# Questions on a Nanobody Interface: NYN Domain-Containing Protein from Nocardioides cavernae

The target is an NYN domain-containing protein from the bacterium Nocardioides cavernae, and the binder is a nanobody, numbered sequentially along its chain. The structures here are models, and the outcomes are computed from them; no affinity has been measured.

Target sequence: MSAAPVVTLDAPEDPVPLPGGPRATAQQHDVIGSVGPITALLWDLDNVTTKWRHLPELVAVLGEFAGPHAPKIAAGRRSTARRWAPLLNECGFETHSGGRSKSGADRQLLVRARQLHRSGVHRFLLASNDGDLARVAKLGELHVVTLDRRHVSQRLVGCASSIVVLRPIPALAHPESAAWTLGDVTPHA

Starting design: QVQLVESGGGLVQAGGSLRLSCAASGSIFRRLALGWYRQAPGKQREVVATSNTAGITPYADSVKGRFTISRDNDKNTVDLQMNNLKPEDTADYYCRALEIIEFLNLETYWGQGTQVTVSS

The two are predicted to dock like this:
């Protein structure tokens, strides 16, 4: 059998999410019964975020935007991921800690995106402005979700099929309401 | 066009209960993500509870254990049972629906609101 030593230099293929939430896989979702392409949501928690009191609304909107059967992956620095994992897990997100750095969170999102791609996912909603995540476009159709188009890196602008800007909905007489709605959809910058 | 009509608001003593109801029409009800929001005078509107299209019902921390959201797909209603009410729960309560019409096309609909006043 095998006699040669095995040298493993990379992180595990299956990152372990924070406990208490779902593991988003094609096996947990009925991808055969879906209408249209299967879409996965990738959320960079430290990059696309809002004031803490408004975060639950952003979670709800992003979750519905992806769809009820979509794999939903969130990642952030340890402190961010731990703080929001109870809410995210409850809302059907697989939540990951990237440790103490933002690059760790980006790596978690990329690993999971590749795994989901191998499972048949070819359309991605990316909630991030970070150009390092432009590599997701190699795995499928990429749609960027942001709160401010000016923050979206030029690398993402160059490869995204669309950029979706989420804006607060004007309140019924109180323009400072925390409601969210779909903003401008730009097919390509 | 989705239409939302709230009912059930009113005046209640602290420690009491109320049940709010929201009737939805104009779309396939089970495809709506529904929620209850509230806005107290001088404050921003905030989420109270939601019922998403996957059947998940998250609650604001301030109402967990006291409020229950439920939907009835046969009657096209989403209700909010509010128990052990406190003066801090005094607000206008709004029903909201999110409808995904197609990929990247989301519409948001609001009801007119119903007033809840909790006296001490």
């Amino acid at each position: 059998m095998s006699a040669a030593p095995v040298v493993t230099l990379d992180a595990p293929e299956d990152p372990v999410p924070l406990p208490g939430g779902p593991r988003a896989t094609a096996q947990q979702h009925d991808v055969i019964g879906s209408v249209g392409p299967i879409t996965a949501l990738l959320w960079d928690l430290d990059n696309v975020t809002t004031k803490w009191r408004h975060l639950p609304e952003l979670v709800a909107v992003l979750g519905e935007f992806a769809g009820p059967h979509a794999p939903k992956i969130a990642a952030g620095r340890r402190s961010t991921a731990r703080r929001w994992a109870p809410l995210l897990n409850e809302c059907g997100f697989e939540t990951h800690s990237g440790g103490r750095s933002k690059s760790g969170a980006d790596r978690q999102l990329l690993v999971r995106a590749r795994q989901l791609h191998r499972s048949g996912v070819h359309r991605f909603l990316l909630a991030s402005n970070d150009g390092d995540l432009a590599r997701v476009a190699k795995l499928g159709e990429l749609h960027v979700v942001t709160l401010d188009r000016r923050h979206v890196s030029q690398r993402l602008v160059g490869c995204a099929s669309s950029i979706v800007v989420l804006r607060p909905i004007p309140a019924l007489a109180h323009p400072e309401s925390a409601a969210w709605t779909l903003g401008d959809v730009t097919p390509h910058a | 066009q989705v239409q939302l009509v709230e009912s059930g608001g009113g005046l209640v003593q602290a420690g009491g209960s109320l049940r709010l109801s929201c009737a939805a029409s104009g779309s396939i009800f089970r495809r709506l993500a529904l929620g209850w929001y509230r806005q107290a005078p001088g404050k921003q509107r905030e989420v109270v509870a939601t019922s998403n299209t996957a059947g998940i019902t998250p609650y604001a921390d301030s109402v967990k254990g006291r409020f229950t959201i439920s939907r009835d797909n046969d009657k096209n209603t989403v209700d909010l049972q509010m128990n052990n009410l406190k003066p801090e729960d005094t607000a206008d309560y709004y029903c909201r629906a999110l409808e995904i019409i197609e990929f990247l096309n989301l519409e948001t609909y609001w009801g007119q609101g119903t007033q809840v006043t909790v006296s001490s």

In its modelled pose, the starting design sets all three CDRs and part of its framework against the target. From CDR1, A33 packs on the target's E64. In CDR2, T53 hydrogen-bonds to E64, I56 packs on C91, and P58 packs on E90 and C91. CDR3 supplies most of the greasy contact: L98, I100, F103, L104 and L106 cover a surface that includes the target's F65, L125, H143 and V164, while T108 rests on I169. In the framework, K64 forms a salt bridge with the target's E90. Each mutation below is made on the best design so far, which at first is this one.

1. What happens when I56F in CDR2 and T108Y in CDR3 are made together? Predicted binding is greatly improved, and this becomes the best design so far. I56 packs only on the target's C91, whereas F56 also reaches E90 and G92. T108 packs on I169; Y108 instead packs on E57, V61, A179 and W180 and hydrogen-bonds to E57. Larger aromatic side chains probably cover more of the target here, but the pair is tested together, so neither mutation can claim the gain.

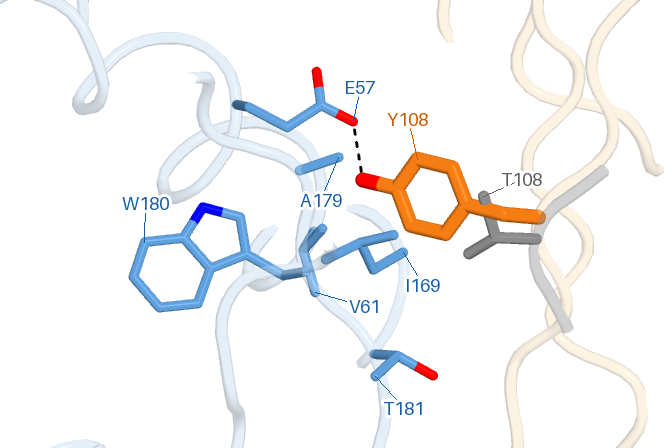
Close-up of T108Y, with the old side chain in gray, the new one in orange and target residues in blue, including E57, V61, I169 and W180. In every panel, a dashed line is a polar contact in that particular model; the text counts only contacts that most of the models share.

2. Can both T53 in CDR2 and L106 in CDR3 become tyrosine, as T53Y + L106Y? Predicted affinity is far lower, and the best design so far stays in place. Before the change, T53 hydrogen-bonds to the target's E64 through both its backbone and its side chain, and L106 packs on F65 and L182. The new design has no reliably modelled placement, so its contacts cannot be read. Two much bulkier side chains may not fit where these sit, though the pair does not show which one matters more.

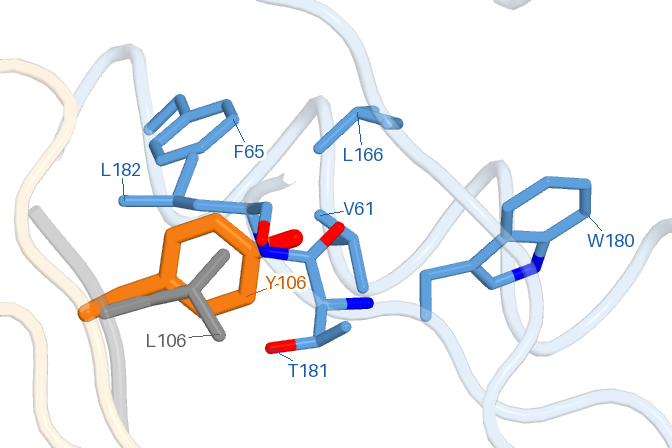
Close-up of L106Y, the variant laid onto the earlier design's pose, with target residues including F65, W180 and L182.

3. How does the interface respond to F56L in CDR2 with L104F in CDR3? Predicted binding is essentially unchanged, and the design is not carried forward. L56 keeps C91 but loses E90 and G92. F104 gives up its packing on the target's F65, L125, H143 and V164, keeping only slight contact with L182. Elsewhere, the binder's E102 gains a salt bridge with R123, and F103 gains packing on V164. These new contacts may offset the lost ones, which would fit the flat result.

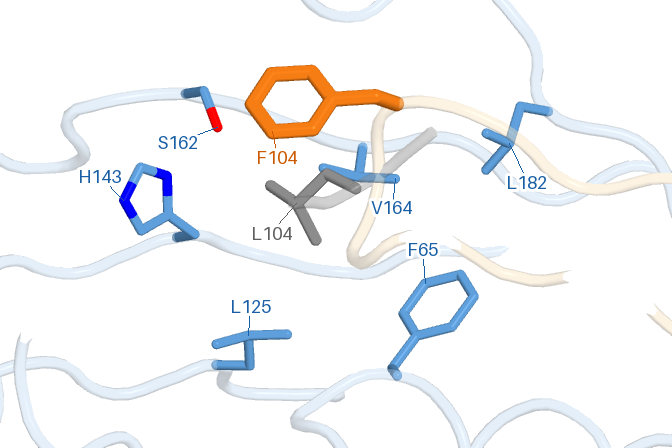
Close-up of L104F, with target residues including F65, L125, H143 and V164.

4. What if two CDR3 aromatics become aliphatic, as F103I + Y108L? This is a much poorer predicted binder, and it is set aside. F103 packs on the target's R123 and H143; I103 moves to A66 and L125. Y108 loses its hydrogen bond to E57 and its packing on E57, V61, A179 and W180, and L108 packs on I169 instead. Losing two aromatic rings and a hydroxyl probably weakens this side of the interface, but the two effects cannot be separated here.

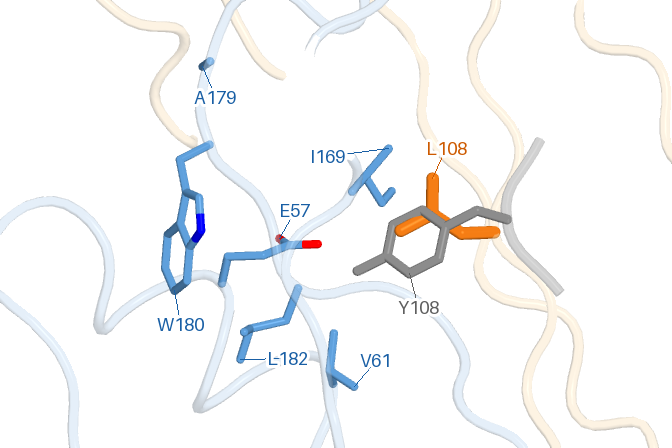
Close-up of Y108L, with target residues including E57, V61, I169 and W180.

5. And if Y108 alone is cut back, as Y108S? Predicted affinity decreases, so the best design so far is kept. S108 loses the hydrogen bond to E57 and all the packing of Y108, and only grazes the target's I169 and T181. R96 gains a hydrogen bond to the backbone of W180, but that does not make up the difference. Serine keeps a hydroxyl but is far smaller and has no ring, so the likely cost is lost coverage. Here the mutation stands alone, and the drop belongs to it.

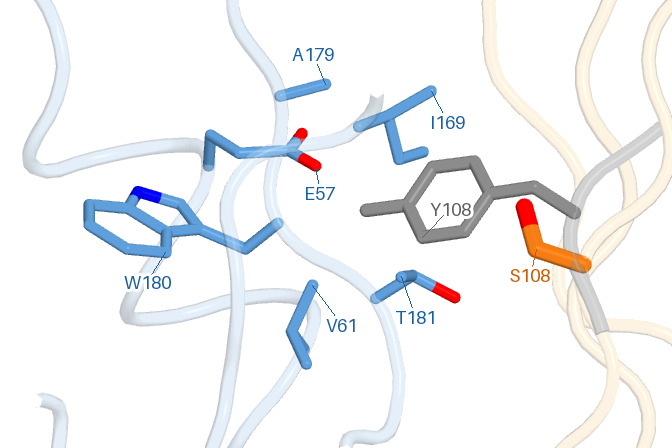
Close-up of Y108S, with target residues including E57, V61, A179 and W180.

6. What do T50V in CDR2 and L106A in CDR3 do as a pair? Predicted binding is improved, and this design becomes the new best. T50 has no steady contact with the target, while V50 packs on A60. A106 keeps the contact with F65 but drops the one with L182. Around them, V47 gains E57, P58 gains P56 and D61 gains W52, while Y108 loses its hydrogen bond to E57 and its packing there. Valine is less polar than threonine, which probably suits the contact with A60. How much each mutation contributes is unknown.

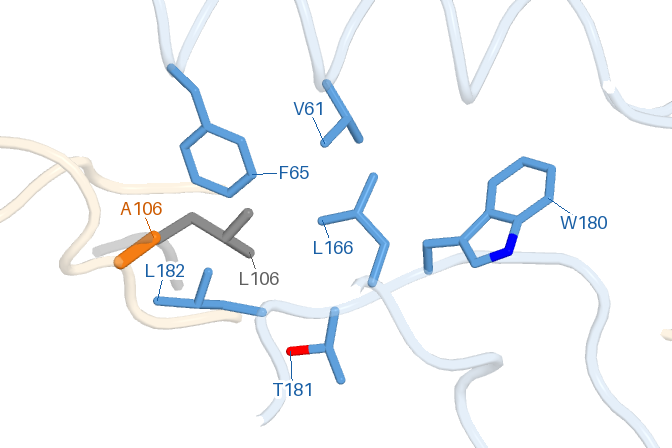
Close-up of L106A, with target residues including V61, F65, W180 and L182.

7. Does F56L fare differently when Y59H, also in CDR2, comes with it? The design is a far poorer predicted binder and is not kept. L56 retains C91 but loses G92, H59 trades a faint touch on the target's P56 for one on E90, and P58 no longer packs on P56. These are modest changes for so large a fall, and the contacts do not fully explain it. Nor do they show which mutation is responsible.

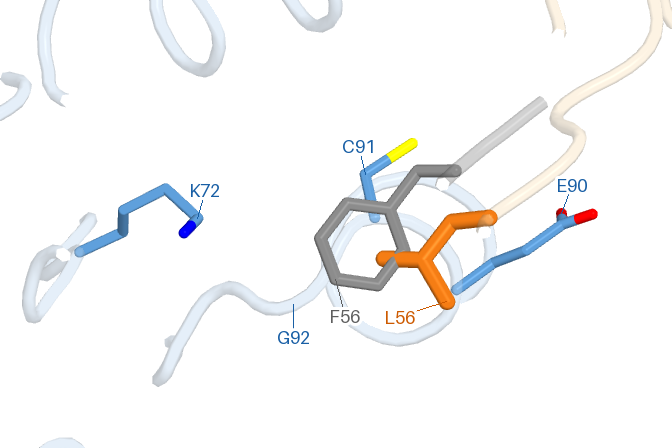
Close-up of F56L, with target residues K72, E90, C91 and G92.

8. What does I28T do, out in CDR1? Predicted affinity stays about the same, and the best design so far stands. Neither I28 nor T28 makes steady contact with the target, which is probably why swapping a greasy side chain for a polar one matters so little. The only listed change is elsewhere, where F56 regains packing on E90.

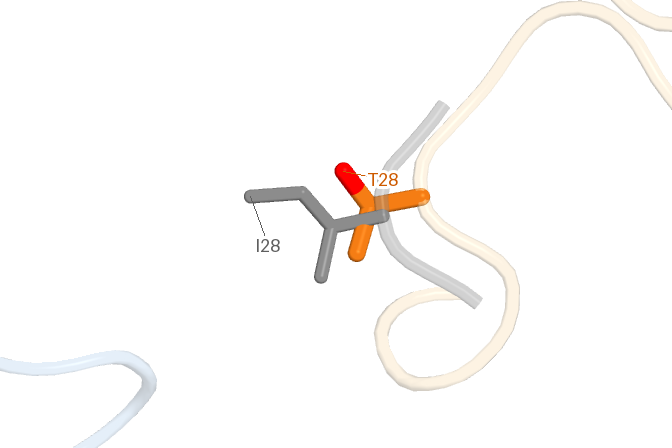
Close-up of I28T, where no target residue lies close enough to be drawn.

9. Can CDR3 be trimmed at two places, with A106G + Y108L? Predicted binding is reduced, and the design is dropped. A106 packs on the target's F65, while G106 only grazes F65 and L182. In the current best design Y108 touches E57 and V61 lightly; L108 touches A179 and W180 just as lightly. Glycine has no side chain to pack with, which may account for part of the loss, but the leucine could contribute too.

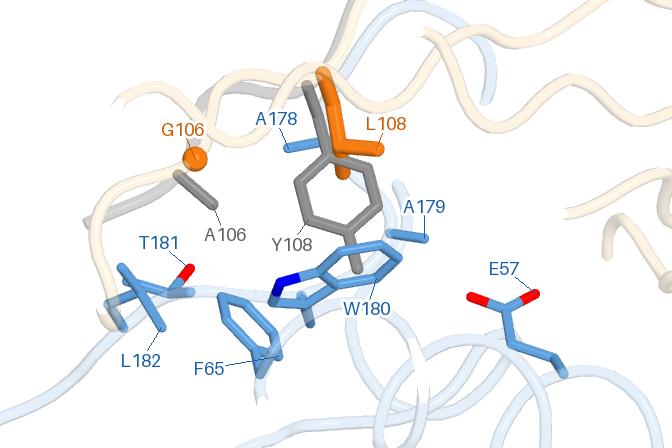
Close-up of Y108L and A106G, with target residues including E57, F65, W180 and L182.

10. How does CDR3 take two prolines, I100P + Y108P? Predicted affinity falls by a large margin, and the best design so far remains. I100 packs on the target's E64 and F65, and Y108 lightly touches E57 and V61. The model gives the new design no dependable placement, so what replaces those contacts is unknown. Proline is smaller than either residue it replaces, so lost coverage is a possible cause, but the two changes are not separated.

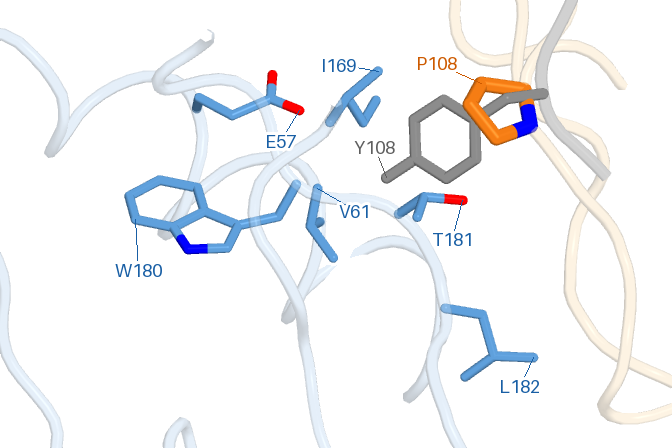
Close-up of Y108P, the variant laid onto the earlier design's pose, with target residues including E57, V61, I169 and W180.

11. Does L34V in CDR1 matter? Yes: it gives a better predicted binder, which becomes the best design so far. Neither L34 nor V34 steadily contacts the target, so any effect must be indirect. In the new model, the side chain of N52 hydrogen-bonds to the backbone of A60 and to E64, and P58 packs on A60. In exchange, F56 loses G92 and L104 loses F65. Valine is slightly smaller, which may let nearby parts of the binder settle differently, but the contacts do not show how.

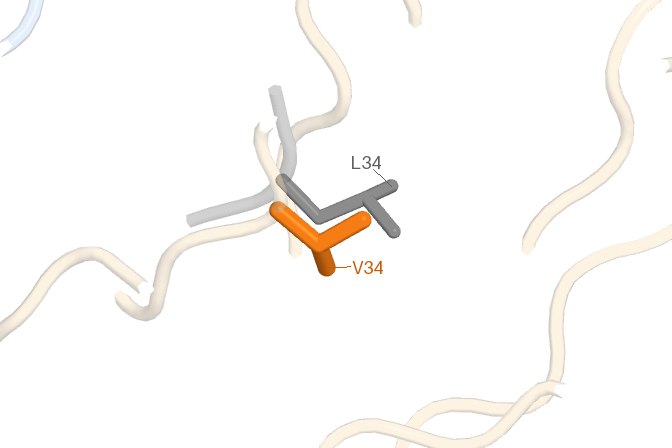
Close-up of L34V, where no target residue lies close enough to be drawn.

12. What follows from Y59H in CDR2 with A106P in CDR3? This is a far poorer predicted binder, and it goes no further. P106 keeps F65 and even adds L182, and H59 still brushes P56. However, the whole pose shifts, and N52 loses both hydrogen bonds as well as its packing on A60. Gaining a local contact evidently does not protect the rest of the interface. The pair leaves open which mutation drives the shift.

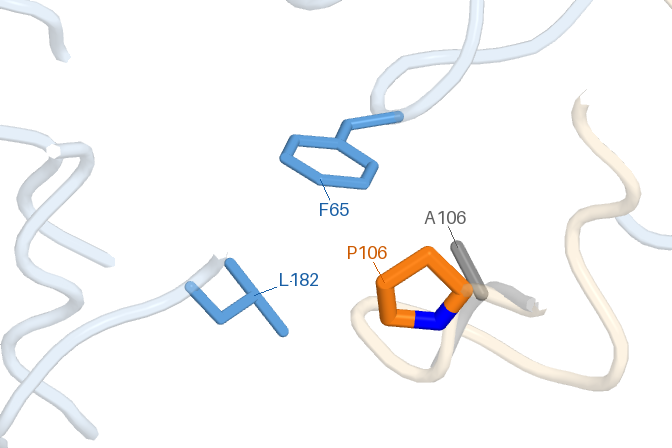
Close-up of A106P, the old binder laid onto the new pose, with target residues F65 and L182.

13. Would a larger side chain serve better in CDR2, as N52Y? Predicted binding is greatly reduced, and N52 stays. N52 hydrogen-bonds to the backbone of A60 and to E64. Y52 bonds instead to the backbones of V59 and G63, while packing on A60, G63 and E64, and P58 loses A60. More packing does not pay here; tyrosine is probably too large to keep the original arrangement.

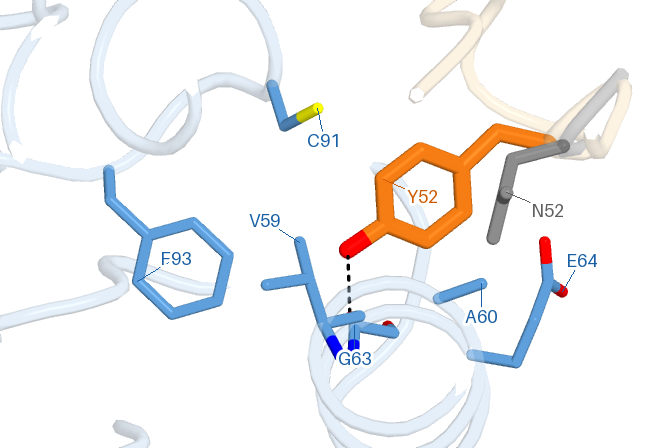
Close-up of N52Y, with target residues including V59, A60, G63 and E64.

14. What if F56 goes back to the starting residue, as F56I? Predicted affinity decreases sharply, and F56 is retained. I56 still packs on C91, but N52 loses its hydrogen bond to the backbone of A60 and its packing there, and P58 also loses A60. Isoleucine is smaller and has no ring, so it may support its neighbours less well. The F56L design whose prediction barely moved warns against making this a strict rule.

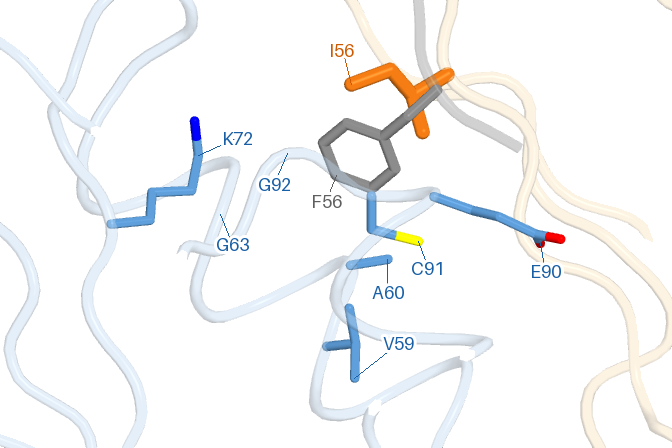
Close-up of F56I, with target residues including A60, E90, C91 and G92.

15. Is Y59, at the edge of CDR2, replaceable by asparagine, as Y59N? The design is a poorer predicted binder, and Y59 is kept. Both residues only graze the target's P56 and L87, so the direct contact hardly changes. The losses lie nearby: N52 gives up its hydrogen bonds to the A60 backbone and to E64, and P58 gives up A60. Asparagine is smaller and not aromatic, so Y59 may matter mainly as support for its neighbours.

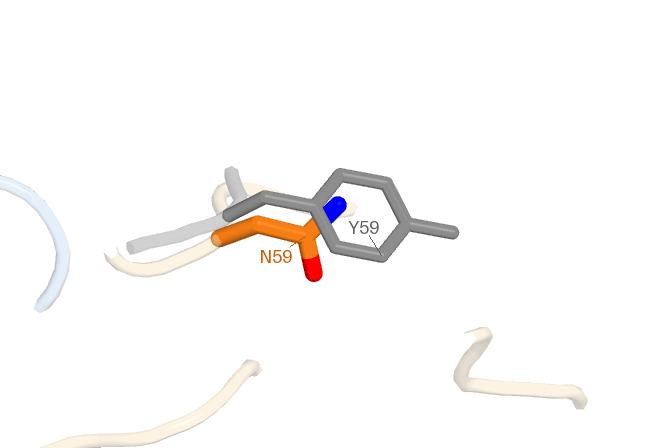
Close-up of Y59N, where no target residue lies close enough to be drawn.

16. What do R96N and N105L do together in CDR3? Predicted binding is reduced, and the design is not adopted. R96 forms a salt bridge with the target's E57, and the uncharged N96 makes no steady contact. L105 merely swaps a light touch on L182 for light touches on F65 and T181. N52 also loses both hydrogen bonds. Losing a positive charge opposite an acidic residue is a likely cause, though N105L may share in it.

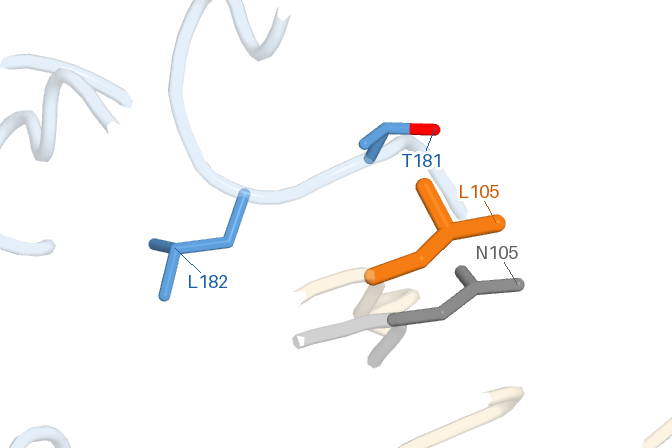
Close-up of N105L, with target residues T181 and L182.

17. Can histidine stand in for N52, as N52H? Predicted affinity is much lower, and the best design so far holds. H52 keeps a hydrogen bond to E64, adds one to the backbone of E64, and packs on A60, G63 and E64. It loses the bond to the backbone of A60, and P58 loses its packing there. As with tyrosine, a bulkier ring probably disturbs a spot that suits a small polar side chain.

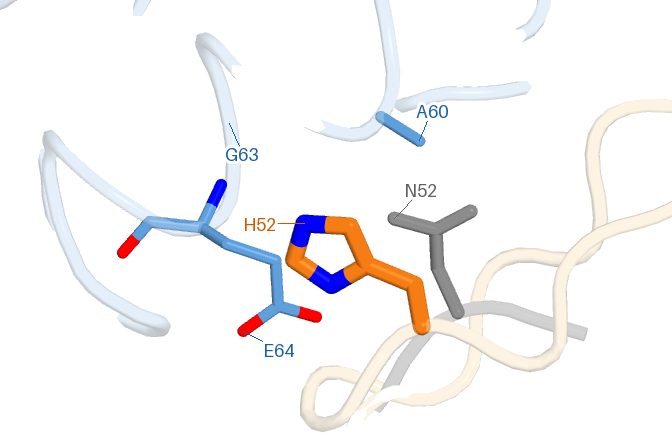
Close-up of N52H, with target residues A60, G63 and E64.

The best design overall is the one completed by L34V. It carries I56F, T108Y, T50V, L106A and L34V, and its predicted binding is far better than that of the starting design.

Final design: QVQLVESGGGLVQAGGSLRLSCAASGSIFRRLAVGWYRQAPGKQREVVAVSNTAGFTPYADSVKGRFTISRDNDKNTVDLQMNNLKPEDTADYYCRALEIIEFLNAEYYWGQGTQVTVSS

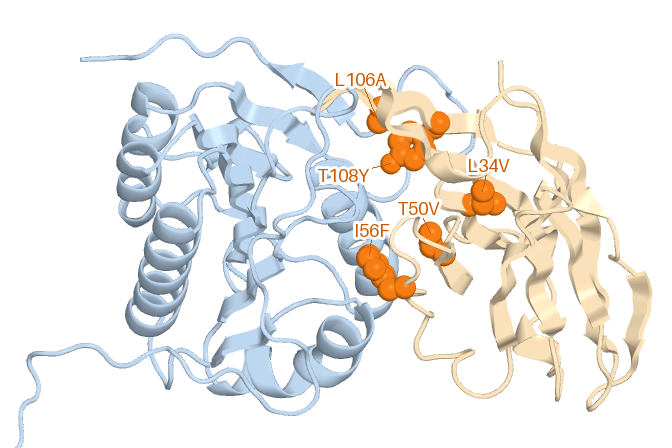
The whole final complex, with the target in pale blue, the binder in pale orange and the side chains that differ from the start as orange spheres.

What does this target want from a binder? The predictions favor a small polar side chain at 52, where asparagine meets the A60 backbone and E64; the larger tyrosine and histidine both cost a great deal. They favor phenylalanine at 56 over isoleucine, while leucine gives mixed results in pairs. At 108 they favor tyrosine: serine alone is worse, and leucine and proline appear only in poorer pairs. Tyrosine at 59 is also worth keeping, despite its faint contact.

Other lessons are less certain. Alanine at 106 and valine at 50 improve the prediction together, while glycine, proline and tyrosine at 106 appear only in poorer pairs. Arginine at 96 suits the acidic E57, but its loss is tested only alongside N105L. K64 faces E90 in the same way and is never varied. The greasy CDR3 residues around F65, L125, H143 and V164 look important, though no single mutation isolates them. Position 28 seems free to change, yet L34V shows that a residue without target contact can still matter. Above all, the predictions advise against adding bulk at 52 or removing the ring at 108, even when some new contacts appear in return.